Side-chain edits in a minibinder against a Mesonia dehydratase

The starting design is a 94-residue minibinder that rests several strands and their neighbouring loops against the 3-hydroxymyristoyl/3-hydroxydecanoyl-(acyl carrier protein) dehydratase from Mesonia.

Starting design: MTKEEAKELARRFLEEVLGAPPELEETEVESPRIVLLEAHLIRPDGRPAIFMVVVNKEDGSPFARNIMYNPEESIQARLGPDGEPEIVYQVVRR

Target: MKKDTLINHQLLLQLIPQKDPFVMVSELYEANENEALTGFSIHSENILNHDDHFSEAGLIEHMAQSVALQDGYLAYQAKETEAKIGYIGAIKTAKFHRLPHIGEKIFTQVSLIQEFMGIKLSKIEVRDEKEKLIASAEIKTAIAPS

A model of the two together, with the target as the first chain:
């Protein structure tokens, strides 16, 4: 099922700190303070591929960039003119059930677990087009002070 | 390779990339294939830094990136196809 994106790709690139060739998120479908849904297409030239698959490092970066994209979009909606830099402070847990093949599209749900004093803990779940779980993590993010 | 071999590989990789030896802390992951590490170091210019490192235990390939509090740079590195570090430096603006 095709979903409409909230923003075009040019704007997406402005909302995260990473630049090519290390951009590991392609679309933002849904976003609010509690949830986000992102997408990513795994192309053969991706720098974090290993053999015919997207690597664990790639999946970790995709999950982290999905949280950063949520944060960047919320700041954009609040009429801030530039994206804030969001950081991964720590990965609390990570699980990998399989690695996606080149040519796959993955979809990633970000869910807020808690937030306190500028530190956010999120649950991130990566699924394939059939909604089968590929990987998951819990990630702490801190927003850098201005 | 063993977990300890992967940690030593990560230490040497980061020292080569960043010019300073890191102190490593292990993150627990559910995967037989990787070791995930948090690295703390003082860069040659005196700035403290924190990096995430992933090492694939099956082929010894590392990937590292900074945990950014520096809004003007982002550093990402992996082992290239020739066995030499490939480092990407990006200027990040707020």
């Amino acid at each position: 099922m095709k979903k409409d994106t909230l923003i075009n790709h040019q704007l997406l690139l402005q909302l995260i700190p990473q630049k090519d060739p290390f951009v590991m998120v392609s679309e933002l479908y849904e976003a609010n303070e509690n949830e986000a849904l992102t997408g990513f297409s795994i192309h053969s030239e991706n720098i974090l591929n290993h053999d015919d698959h997207f690597s664990e490092a790639g999946l970790i970066e995709h999950m982290a960039q999905s949280v950063a994209l949520q944060d960047g979009y919320l700041a954009y909606q609040a009429k801030e003119t530039e994206a804030k830099i969001g950081y991964i402070g720590a990965i609390k847990t990570a699980k990998f059930h399989r690695l996606p093949h080149i040519g796959e599209k993955i979809f990633t749900q970000v869910s807020l677990i808690q937030e306190f004093m500028g530190i956010k803990l999120s649950k991130i779940e990566v699924r394939d087009e059939k909604e089968k779980l590929i990987a998951s993590a819990e990630i702490k993010t801190a927003i850098a002070p201005s | 390779m063993t977990k300890e071999e992967a940690k030593e590989l990560a230490r040497r990789f980061l020292e080569e990339v960043l010019g300073a030896p890191p102190e490593l802390e292990e993150t627990e992951v559910e995967s037989p294939r990787i070791v995930l590490l948090e690295a703390h170091l003082i860069r040659p210019d005196g700035r403290p830094a924190i990096f995430m490192v992933v090492v694939n235990k099956e082929d010894g390939s590392p990937f590292a990136r900074n945990i950014m509090y520096n809004p003007e740079e982002s550093i990402q590195a992996r082992l290239g196809p020739d066995g030499e570090p490939e480092i990407v430096y990006q200027v990040v603006r707020r």

All structures and binding outcomes described here are computed rather than measured. Binder I34, L36, M52, V54 and F63 cover a largely nonpolar surface that includes target F22, L48, A57, I60, I91 and F96. Binder E30, R33 and R65 form salt bridges with target K95, E56 and E61, respectively, and E30 also makes a backbone hydrogen bond with target A94. Each variant is made from, and compared with, the working design, meaning the best so far, and replaces it only if predicted binding improves.

The first variant combines R to K at position 33 with F to W at position 63. Binder R33 pairs with target E56, while F63, on a strand, lies against target F22, L48, A57 and E61. Predicted binding is reduced. K33 only grazes target E56 and L99, and W63 keeps just L48 and A57. The lost salt bridge, a poorer fit of the larger ring, or both could be responsible.

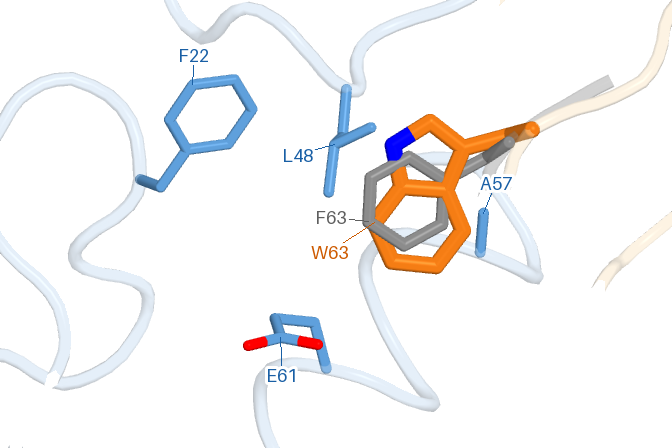
F to W at position 63 beside target F22, L48, A57 and E61, with the old side chain gray, the new one orange and target residues blue. Each close-up shows one of several predicted models, with close polar atoms joined by dashes; only those that persist from model to model count as bonds in the text.

The edit Q to L at position 76 alters a strand residue that rests on target F22. Predicted binding is unchanged. Leucine rests on the same ring, suggesting that this contact does not need the amide.

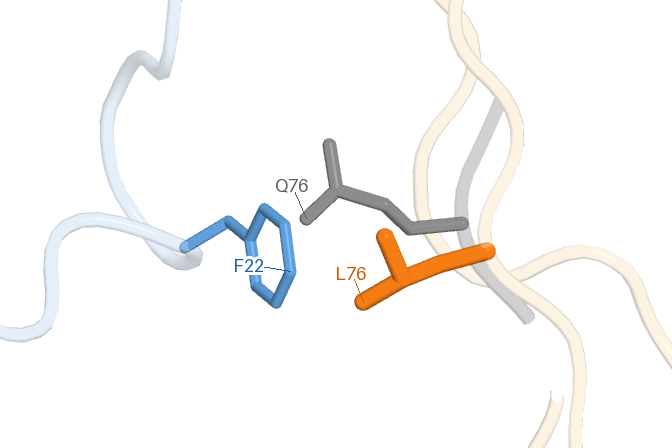
Q to L at position 76, with target F22.

Y to F at position 69 removes the hydroxyl from a loop residue that brushes target Y87 and A144. There is no appreciable change in predicted binding. F69 settles against target P17 and Q18 while binder M68 leaves target Y87, so one contact may simply offset another.

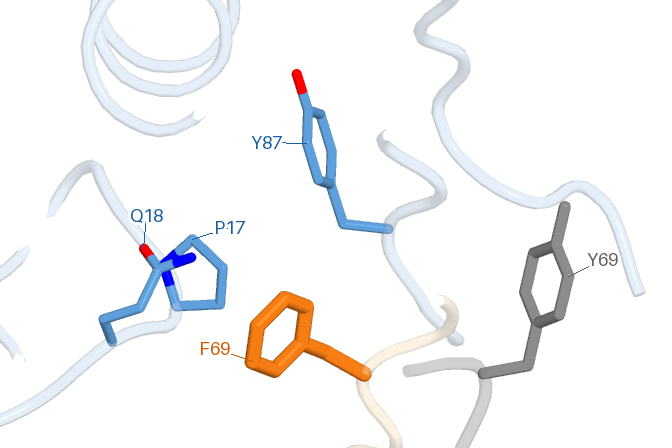
Y to F at position 69, with the old binder laid onto the new pose, near target P17, Q18 and Y87.

With R to I at position 65, the variant replaces the strand arginine that forms a salt bridge with target E61. The result is a predicted loss. I65 contacts target A57 and I60, and binder I67 and Y69 gain backbone hydrogen bonds to the target. These apparently do not make up for the missing charge pair and for packing lost elsewhere, including binder M52 on target I60.

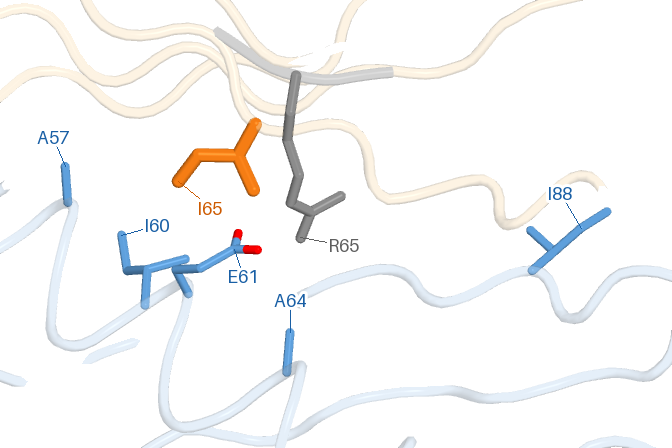
R to I at position 65, among target A57, I60, E61, A64 and I88.

Y to A at position 89 shortens a strand residue that has no lasting contact with the target. Predicted binding is improved, and this variant becomes the working design. A89 makes no steady contact either, but binder S74 now touches target P17 and binder Q90 hydrogen-bonds to its backbone. Removing the bulky ring may let this edge of the binder come closer.

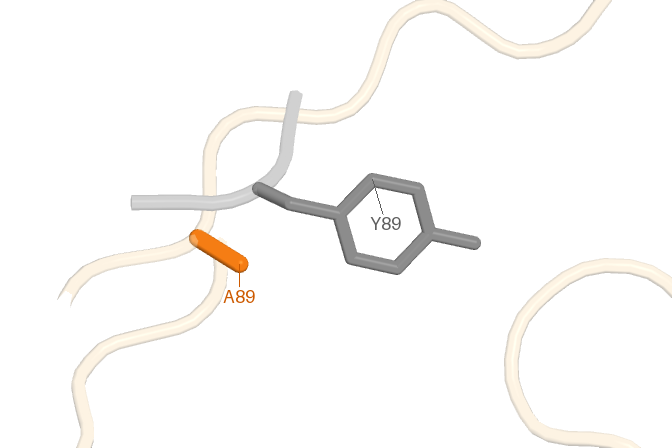
Y to A at position 89, with no target residue close enough to draw.

M to R at position 52 puts a charge on a strand where methionine lies against target I60. A large predicted loss follows. R52 still touches I60, forms a salt bridge with target E61 and hydrogen-bonds to the backbone of target G89. Meanwhile binder R65 loses its own bond to that backbone, and binder D59 its bond to target H50. In this pose, the new arginine may compete with R65 for partners.

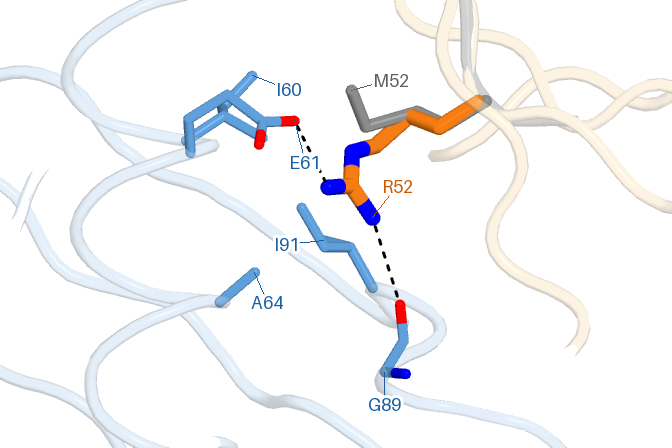
M to R at position 52, among target I60, E61, A64, G89 and I91.

The edit E to T at position 58 changes a loop residue in faint contact with target H50. Predicted binding is reduced. T58 has no steady partner, and binder Q90 loses its bond to target P17. The shorter side chain may fall short of the histidine, though the original contact is too faint to explain much.

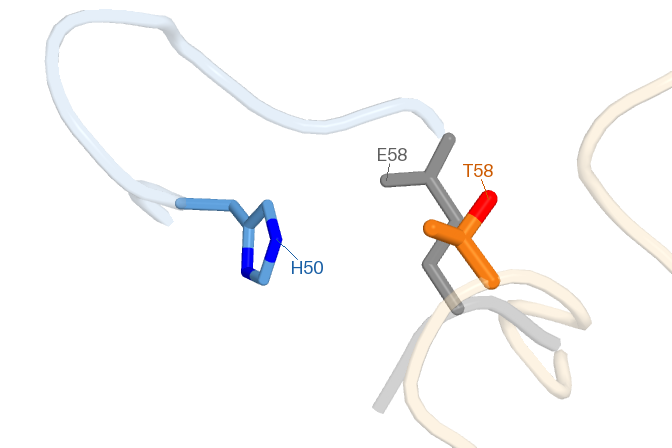
E to T at position 58, near target H50.

Q to E at position 76 adds a negative charge to a residue that now contacts both target Q18 and F22. This brings a predicted loss. E76 keeps only F22, and the bond from binder Q90 to target P17 disappears. Since leucine was tolerated here earlier, the likely difficulty is a carboxylate held against an aromatic ring without a charged partner.

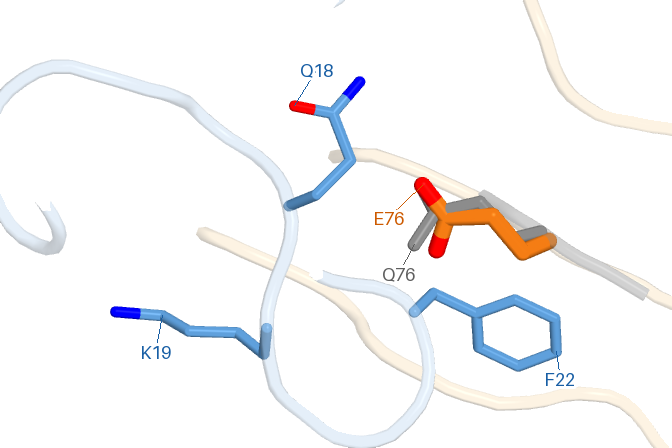
Q to E at position 76, with target Q18, K19 and F22.

A to S at position 77 adds a hydroxyl to a strand residue that just reaches target F22. The outcome is a predicted gain, and the edit joins A89 in the working design. S77 has no steady target contact, but the pose shifts. Binder P71 meets target P17 and makes a backbone hydrogen bond to Q18, and binder S74 reaches target F22, while some contacts around target I60, G89 and A90 are lost. The benefit seems indirect, and the contacts do not show why serine moves the binder.

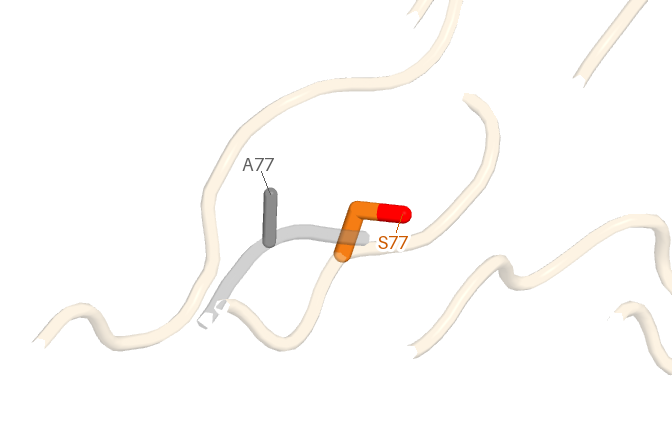
A to S at position 77, with the old binder laid onto the new pose and no target residue close enough to draw.

R to Y at position 65 substitutes an aromatic ring for the arginine paired with target E61. Predicted binding is greatly reduced. Y65 lies against target I60, E61 and A64 but cannot form the salt bridge, and binder M52 again leaves I60. As with isoleucine, new packing seems a poor exchange for what arginine provides.

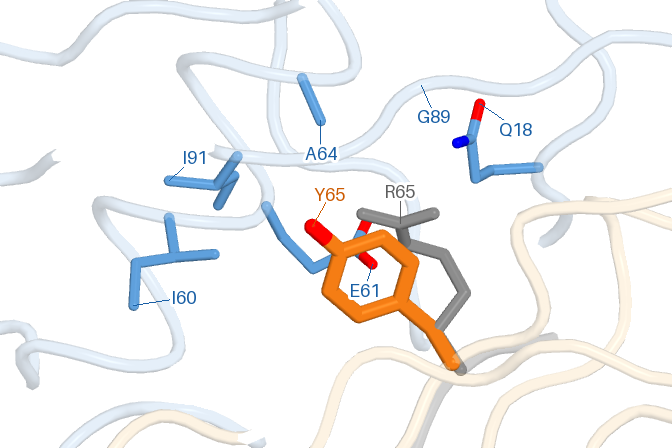
R to Y at position 65, among target Q18, I60, E61, A64, G89 and I91.

M to R at position 52 is now made with S77 present, the methionine still resting on target I60. Predicted binding stays about level, and the working design keeps M52. R52 contacts target I60 and I91 and pairs with E61, while binder P71 loses its bond to target Q18. The shifted pose had already given up the bond from binder R65 to target G89, so arginine may have less to disrupt. The same edit can thus fare very differently in two backgrounds.

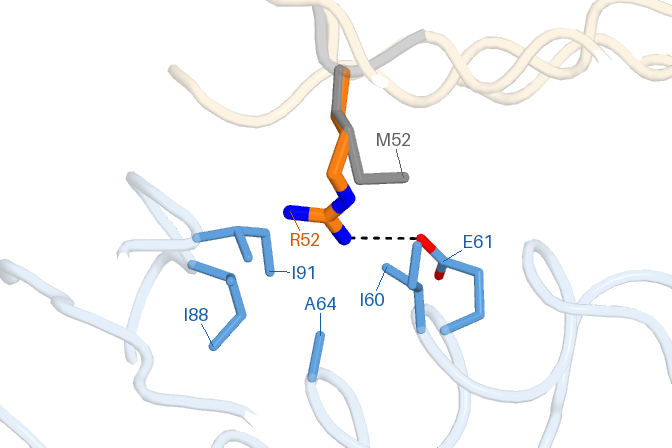
M to R at position 52, among target I60, E61, A64, I88 and I91.

The next variant pairs R to K at position 65 with S to F at position 74. The old strand residues form the salt bridge with target E61 and touch target F22, respectively. The predicted loss is large. K65 retains the salt bridge and F74 contacts target F22 and I47, yet binder D59 leaves target H50 and binder S31 leaves target F96. Neither edit can be singled out, but keeping the charge at position 65 evidently does not protect the whole interface.

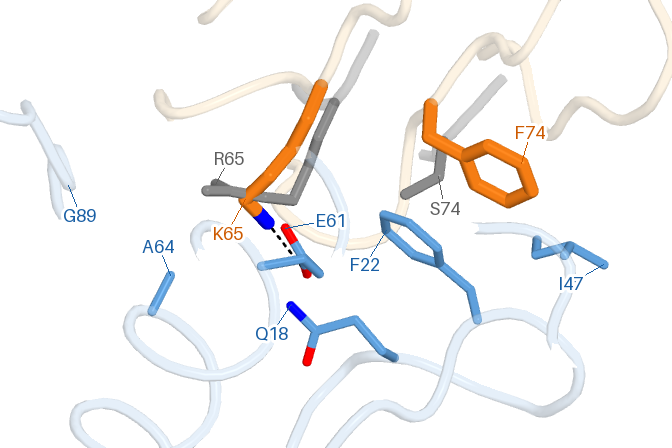
R to K at position 65 and S to F at position 74, with target Q18, F22, I47, E61, A64 and G89.

E to Y at position 28 changes a loop residue that skims target K92, T93 and A94. Predicted binding is unaffected. Tyrosine skims the same residues, so this side chain probably contributes little.

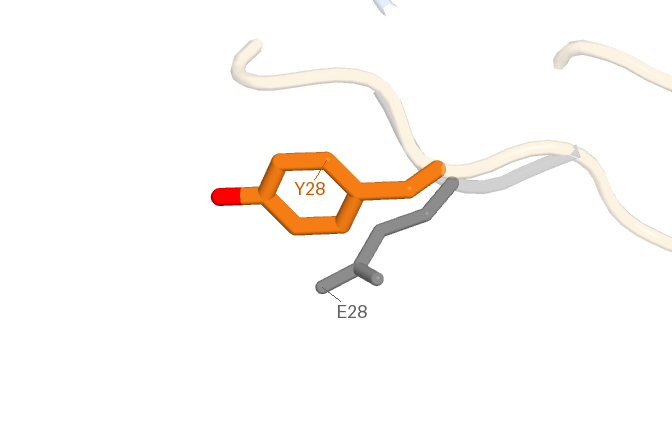
E to Y at position 28, with no target residue close enough to draw.

R to N at position 33 comes together with E to D at position 72, both in loops. Binder R33 pairs with target E56, and E72 lightly touches target P17. Predicted binding is reduced. N33 offers E56 a neutral hydrogen bond, D72 remains marginal, and binder I34 leaves target F96. The lost salt bridge is a plausible cause, as it was with lysine, although position 33 is not edited alone in either variant.

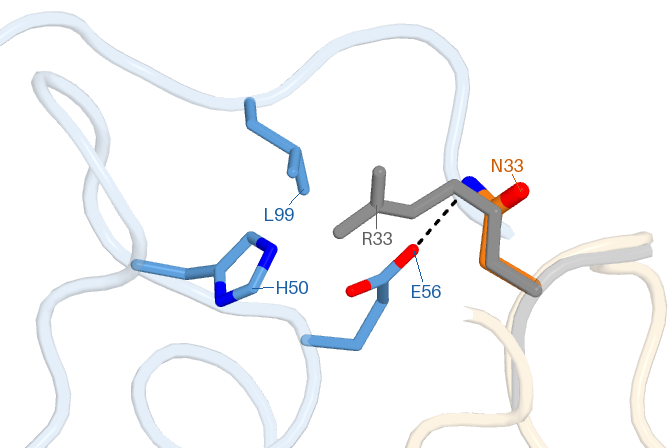
R to N at position 33, with target H50, E56 and L99.

E to D at position 30 shortens the loop residue that bonds to the backbone of target A94 and pairs with target K95. There is neither a predicted gain nor a loss. D30 still touches K95 but makes neither polar interaction. A new hydrogen bond from binder S31 to target E56 may compensate.

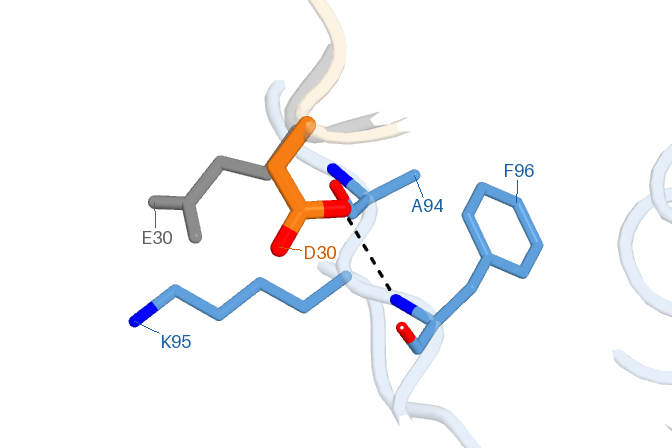
E to D at position 30, beside target A94, K95 and F96.

P to R at position 71 replaces the loop proline that sits on target P17 and bonds through its backbone to Q18. The variant shows a predicted loss. R71 finds no steady partner, and new contacts elsewhere, such as binder E72 on target Q18, do not recover the difference. The rigid proline ring probably both fits this surface and holds the loop in position.

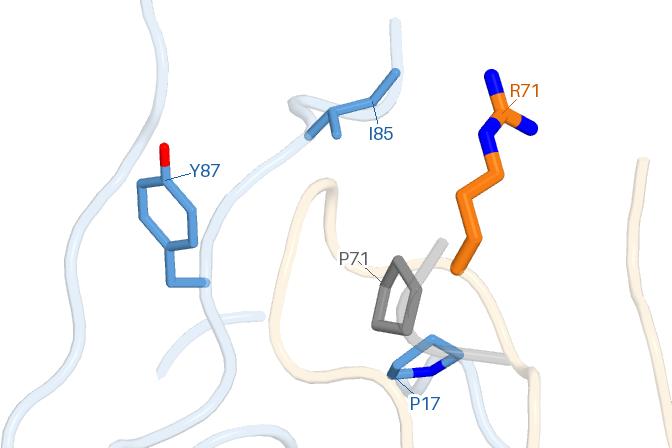
P to R at position 71, near target P17, I85 and Y87.

E to D at position 28 is combined with M to L at position 52. Binder E28 is at the fringe of target K92, T93 and A94, and M52 lies on target I60. Predicted binding is essentially unchanged. D28 stays at the fringe, while L52 contacts target I91 instead of I60, seemingly an even trade between nonpolar partners.

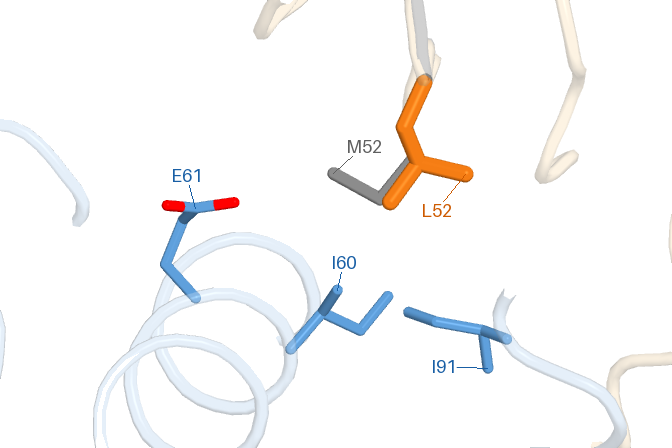
M to L at position 52, with target I60, E61 and I91.

N to R at position 56 is made alongside P to I at position 62, both on strands. Binder N56 grazes target H50, and P62 has no steady target contact. Predicted binding is improved, and both edits enter the working design. R56 lies against H50 and hydrogen-bonds to it. Binder E58 also bonds to H50, in place of binder D59, despite coming close to the like charge of target D51. I62 makes no steady contact but may suit a strand better than proline does, so the gain cannot be assigned to either edit alone.

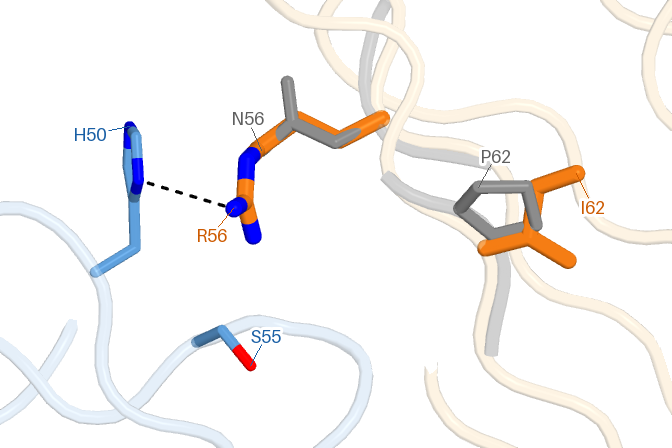
N to R at position 56 and P to I at position 62, with target H50 and S55.

This variant is the best overall, carrying R56, I62, S77 and A89. Its predicted binding is greatly improved over the start, and its interface is modelled with confidence. In this model, binder A89 also rests on target F22 and I47.

Final design: MTKEEAKELARRFLEEVLGAPPELEETEVESPRIVLLEAHLIRPDGRPAIFMVVVRKEDGSIFARNIMYNPEESIQSRLGPDGEPEIVAQVVRR

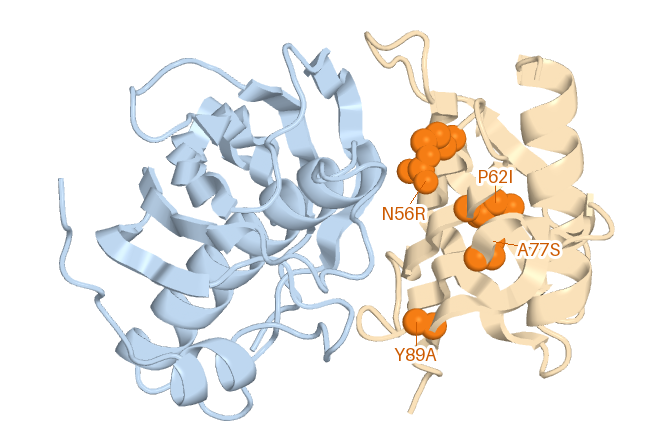
The final complex, with the target pale blue, the binder pale orange and the side chains that differ from the start as orange spheres.

For this target, the predictions favor a nonpolar centre flanked by charge pairs. Binder F63 spans target F22, L48, A57 and E61, while the aliphatic residues at binder positions 34, 36, 52 and 54 cover target F96, I91, I60 and A57. Arginine is preferred at binder position 65, facing target E61, and probably at position 33, facing target E56. At the edges, the predictions favor proline at binder position 71 against target P17, an uncharged residue at 76 against target F22, alanine at 89 and serine at 77. Near target H50, they favor glutamate at binder position 58, and R56 together with I62.

Binder positions 28, 30 and 69 tolerate the substitutions tried. The predictions argue against trading R65 for nonpolar or aromatic packing, placing an acid at 76, or shortening E58 to threonine. Arginine at 52 is at best neutral, and the larger rings at 63 and 74 appear only in paired edits with predicted losses. A new contact is therefore best judged together with the contacts it displaces.